User: The target is the ATP synthase epsilon chain from Chloroflexota.

Target sequence: MMKLLDVEIVTAEKTIFSGKASLIQIPGIEGELGILPSHAPIITELNSGEVLIKNKEEVLSLVLSGGFVEVLNDRVTILADAAERTNEIDIEKAKEAIQKAEEIVDSQGSDIDIQKALFVIRASKAKLRVANRRRSSRSINN

Starting binder: SKREKLIELFEKAAKDKDKIQDLLDFLEEVGMEDYKDDVDFILRQGSPRAYPTVLDTLERILDQ

Advisor: All structures and effects here are computed rather than measured, with each effect drawn from a comparison of predicted interfaces.

User: The first step is T57Q, in binder helix 4, where the threonine rests against target L36. What happens?

Advisor: The predicted effect is strongly negative. Q57 hydrogen-bonds to the backbone of target L36 and reaches H39, but binder R60 loses its hold on target S38 and A40. The longer side chain may displace this part of the helix.

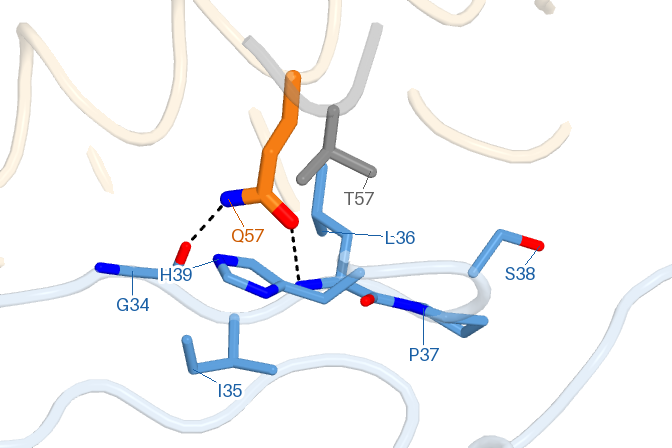
T57Q beside target L36, S38 and H39, with the old side chain gray, the new one orange and target residues blue. Only one of the repeated predictions is pictured each time, with dashes for its possible hydrogen bonds; the text counts only contacts that most of the models share.

User: What about G46H+S47N in the binder's loop? G46 grazes target Q25, while S47 makes a backbone hydrogen bond to Q25 and touches E32.

Advisor: The pair is predicted to destabilize the complex severely. H46 finds no steady partner and N47 loses the backbone bond. Binder Q45 bonds to target Q25, but binder I42 and A50 leave it, suggesting a distorted loop.

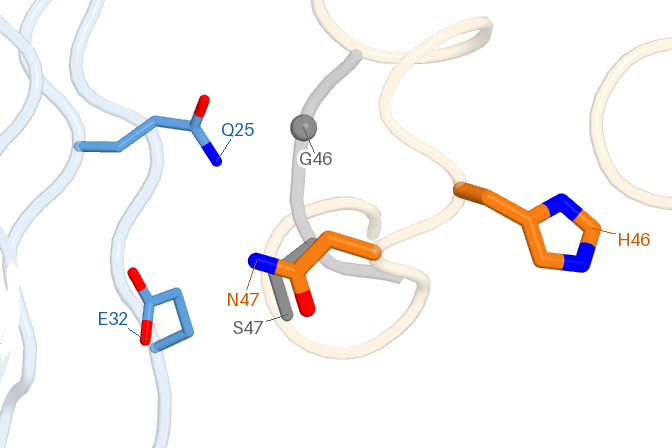
G46H+S47N near target Q25 and E32.

User: Suppose it is S47N+T53S instead? T53, in helix 4, touches target L33 and hydrogen-bonds to the backbone of G34.

Advisor: This is computed to be about neutral, so the starting design remains the template. N47 keeps the backbone bond to target Q25, while S53 keeps the G34 bond and adds one to H39. Asparagine is tolerated here, which casts suspicion on G46H in the previous step.

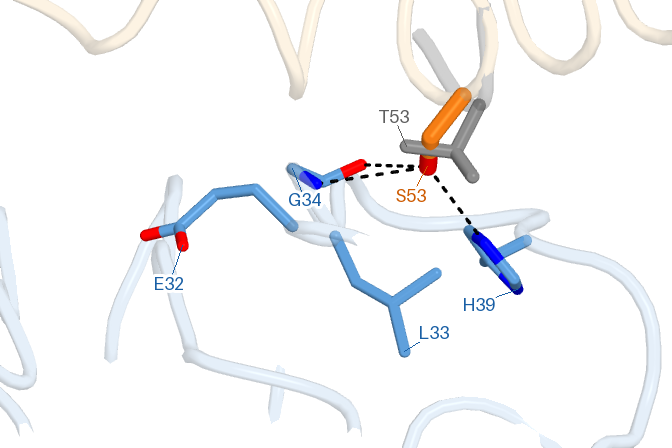
T53S with target L33, G34 and H39.

User: Binder R49, in helix 4, lies against target E32. How does R49G fare?

Advisor: The predicted effect is positive, and this becomes the template. G49 only brushes target E32, which now hydrogen-bonds to binder S47. The arginine made no salt bridge despite its charge, and removing it may let the loop settle.

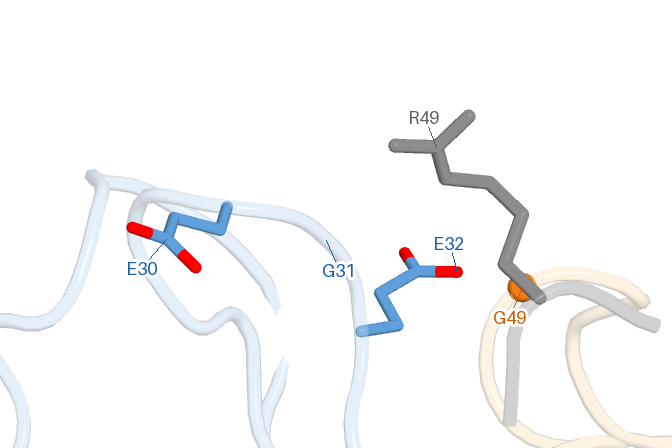
R49G near target E30, G31 and E32.

User: And G46A+T53R? Binder G46 skims target Q25, and T53 bonds to the G34 backbone.

Advisor: Together they are computed to be highly unfavorable. A46 makes only faint contact, R53 leans on target L33 and H39 without the G34 bond, and binder I42 leaves Q25. Arginine may be too long, or the loop may need glycine's flexibility.

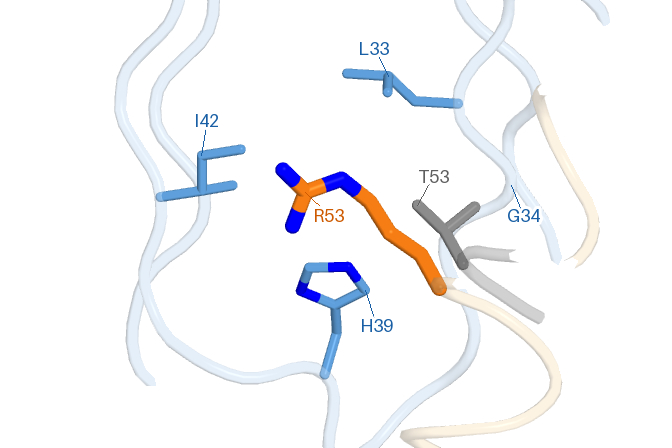
T53R among target L33, G34 and H39.

User: In helix 3, binder D37 grazes target K54, and F41 sits against L23, L52, K54 and V59. What does D37E+F41M do?

Advisor: It is predicted to destabilize the complex greatly. E37 gains a salt bridge to target K54, but M41 touches only K54. The charge pair probably cannot make up for leaving the hydrophobic patch uncovered.

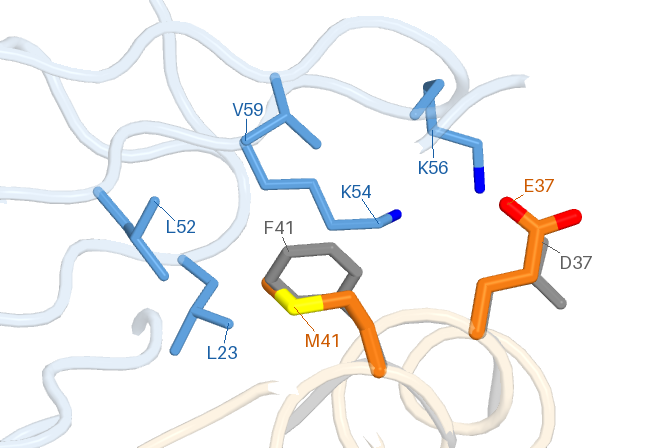
D37E+F41M facing target L23, L52, K54 and V59.

User: What about F41Y, on that same patch?

Advisor: The predicted effect is negligible, and the template stays. Y41 retains target K54 and V59 while giving up L23 and L52, so an aromatic ring with partial coverage seems sufficient.

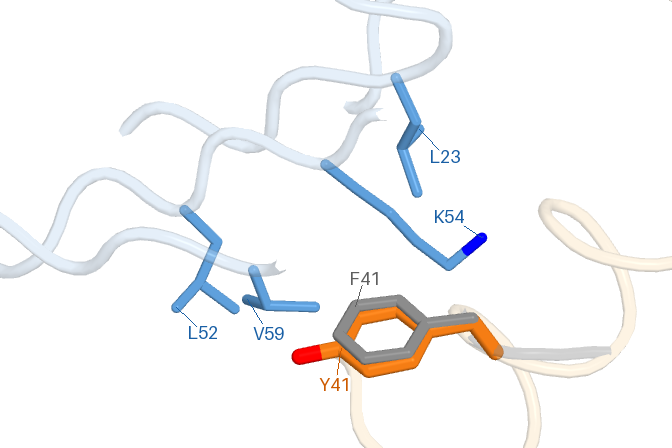
F41Y with target L23, L52, K54 and V59.

User: How about T53L, replacing the threonine that bonds to target G34?

Advisor: A large negative effect is predicted. L53 touches target L33 and H39 but loses the G34 bond, and binder Y35 leaves L36. Leucine's side chain cannot hydrogen-bond, so this lone edit suggests that the site wants a small polar group.

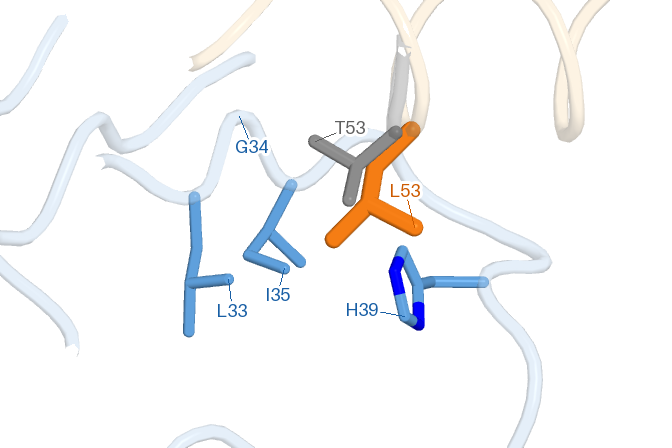
T53L beside target L33, G34 and H39.

User: Binder A50, in helix 4, nestles against target Q25 and E32. What comes of A50R?

Advisor: It is computed to be unfavorable. R50 forms a salt bridge with target E32 and a hydrogen bond to Q25, which binder Q45 also bonds to. However, binder S47 loses its Q25 backbone bond and E32 contact, and I42 leaves Q25. Arginine apparently crowds out its neighbors.

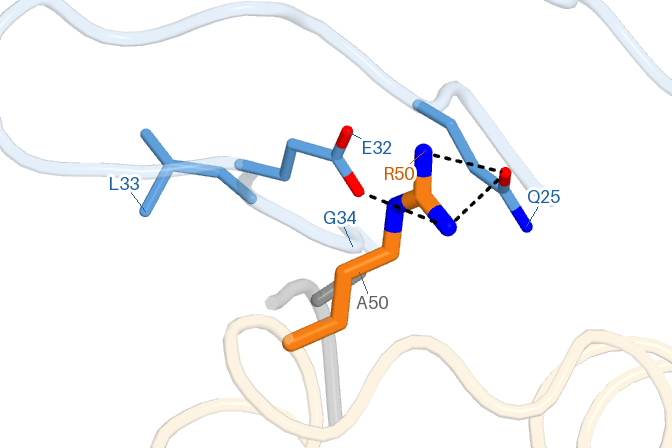
A50R with target Q25, E32, L33 and G34.

User: What of F41L+S47D? Binder F41 covers the hydrophobic patch, and S47 bonds to target Q25 and E32.

Advisor: The pair is predicted to destabilize the complex sharply. L41 touches only target K54, and D47 keeps the Q25 bond but puts a negative charge beside E32. Lost packing and repulsion could each contribute.

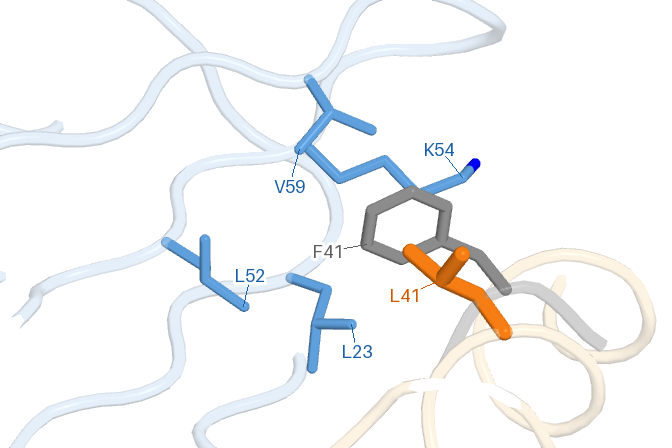
F41L facing target L23, L52, K54 and V59.

User: Binder L58, in helix 4, contacts target L36. And with L58H?

Advisor: The predicted effect is very negative. H58 has no lasting target contact. Some new contacts form elsewhere, but binder T53 loses its G34 bond, T57 leaves target L36 and I42 leaves Q25. A polar ring probably suits this hydrophobic spot poorly, shifting the helix.

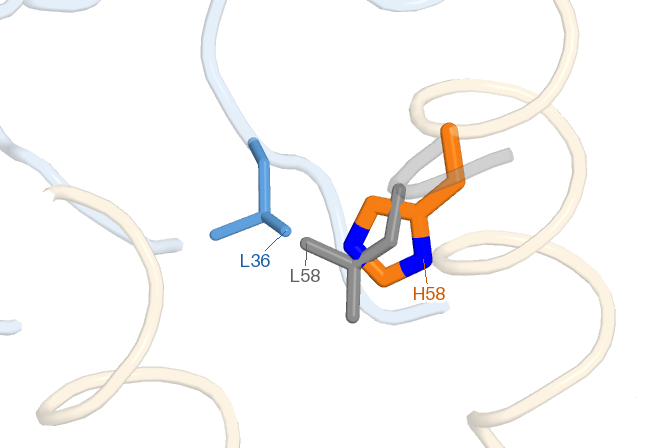
L58H near target L36.

User: What does D38R+T57Q do? Binder D38, in helix 3, hydrogen-bonds to target S22, touches L23 and forms a salt bridge with K54. T57 meets target L36 and S38.

Advisor: This is computed to be highly unfavorable, and the binder cannot be placed reliably enough to read contacts. Arginine might repel target K54, but T57Q was already costly alone.

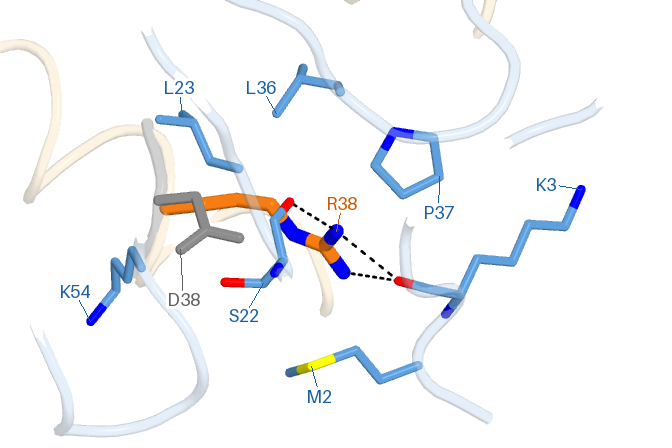
D38R near target S22, L23 and K54.

User: And D34F+D38M? Binder D34, also in helix 3, touches target M2, while D38 holds S22 and K54.

Advisor: A strongly negative effect is predicted. F34 meets target M2 and P37, and M38 meets S22, L36 and P37, but the hydrogen bond and salt bridge vanish. The added nonpolar contact seems a poor substitute.

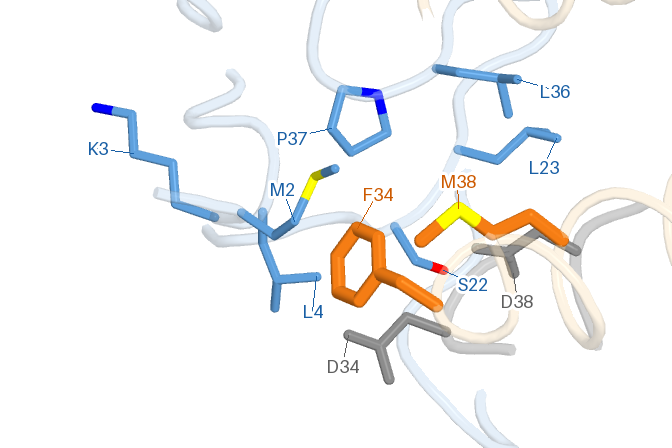
D34F+D38M with target M2, S22, L36 and P37.

User: How about D38S+Q45E? Besides that same aspartate, it changes binder Q45, which ends helix 3 and grazes target S137.

Advisor: The pair is predicted to stabilize the complex and becomes the template. Binder S38 gives up the salt bridge but bonds to both the side chain and backbone of target S22, and binder Y35 gains a bond to the P37 backbone. E45 only skims target residues, including R134. Serine may fit more closely, though neither edit can be credited alone.

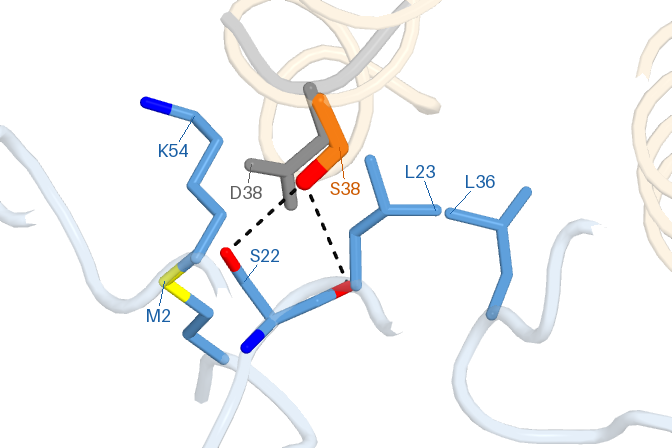
D38S beside target S22, L23 and K54.

User: In helix 4, binder G49 brushes target E32 and V54 lies on G34. What about G49L+V54L?

Advisor: This is computed to be very unfavorable. L49 presses on target E32, binder S47 loses its bond there, and L54 shifts from G34 to L36. Either site may lack room for leucine.

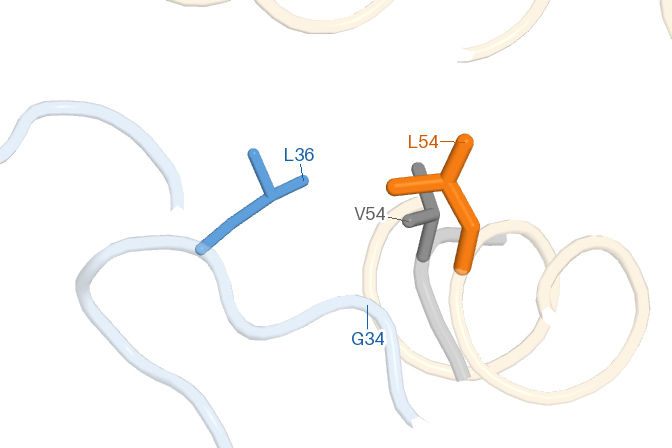
V54L near target G34 and L36.

User: Binder S38 now bonds to target S22 and touches L23. What does S38N give?

Advisor: The predicted effect is negative. N38 keeps the hydrogen bonding and even reaches target L36, so the contacts do not explain the decline. Its extra size may matter.

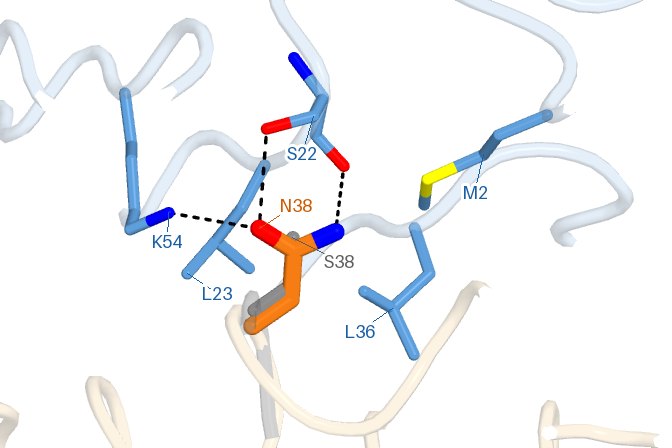
S38N with target S22, L23 and L36.

User: And K5E, in binder helix 1, where the lysine has no steady target contact?

Advisor: It is predicted to leave the complex about as stable, and the template is unchanged. E5 also stays off the target, which probably explains why reversing the charge matters little.

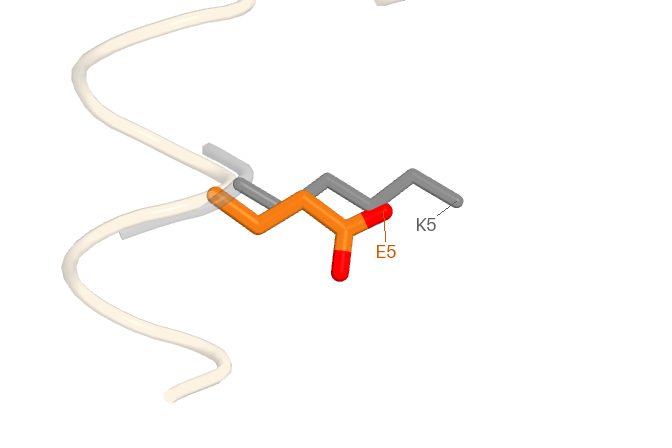
K5E, with no target residue close enough to be drawn.

User: What happens with D34H+S38I, where binder D34 touches target M2 and binder S38 bonds to S22?

Advisor: The pair is predicted to destabilize the complex severely, and no dependable binding arrangement emerges. Isoleucine cannot make serine's side-chain hydrogen bonds, though histidine may share the blame.

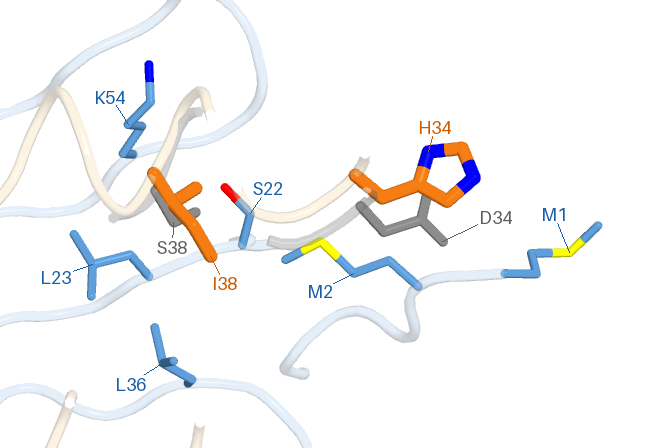
D34H+S38I near target M2, S22 and L23.

User: How does T53D+E59I fare? Binder T53 bonds to the target G34 backbone, while E59, also in helix 4, has no steady target contact.

Advisor: It is computed to be favorable and becomes the template. D53 keeps the G34 bond, adds one to target H39 and touches L33, while binder S47 loses some contact with E32. I59 stays off the target. Aspartate plausibly suits this polar site, but serine made similar bonds without a gain, and E59I may contribute.

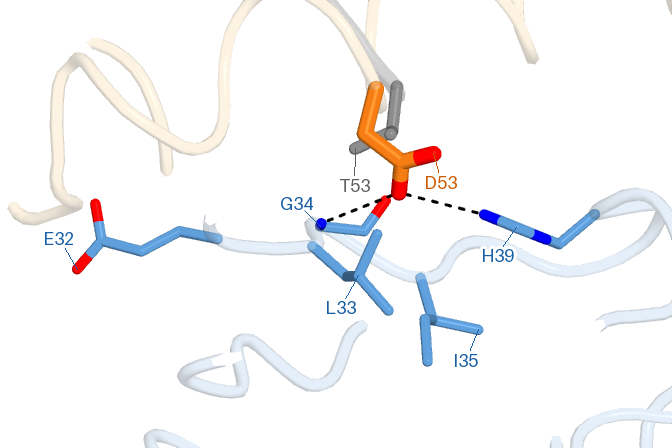
T53D with target L33, G34 and H39.

User: Which design is best overall?

Advisor: The one carrying D38S+Q45E+R49G+T53D+E59I. Its modelled interface is confident, and it is predicted to be far more favorable than the start.

Final binder: SKREKLIELFEKAAKDKDKIQDLLDFLEEVGMEDYKDSVDFILREGSPGAYPDVLDTLIRILDQ

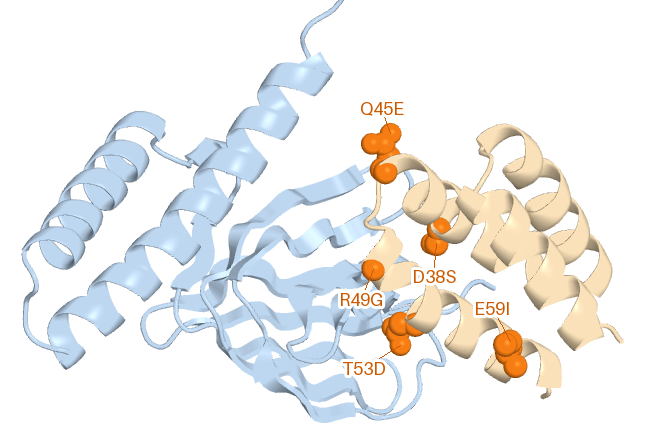
The whole final complex, with the target pale blue, the binder pale orange and side chains that differ from the start as orange spheres.

User: What does this target want from a binder?

Advisor: The predictions favor an interface carried by binder helices 3 and 4 and the loop between them. Position 41 does best with an aromatic ring over target L23, L52, K54 and V59. Binder L58 supplies nonpolar contact with target L36, alongside Y35 and T57. Short polar side chains suit position 38, with serine facing target S22, and position 53, with aspartate, threonine or serine at the G34 backbone.

Near target Q25 and E32, the predictions favor small residues: binder G46, G49 and A50, with S47 keeping its backbone bond to Q25. They disfavor bulk there, long or hydrophobic side chains at binder 38 and 53, glutamine at 57, histidine at 58 and possibly a negative charge at 47. New salt bridges are not predicted to pay when they come at the expense of existing packing and backbone hydrogen bonds.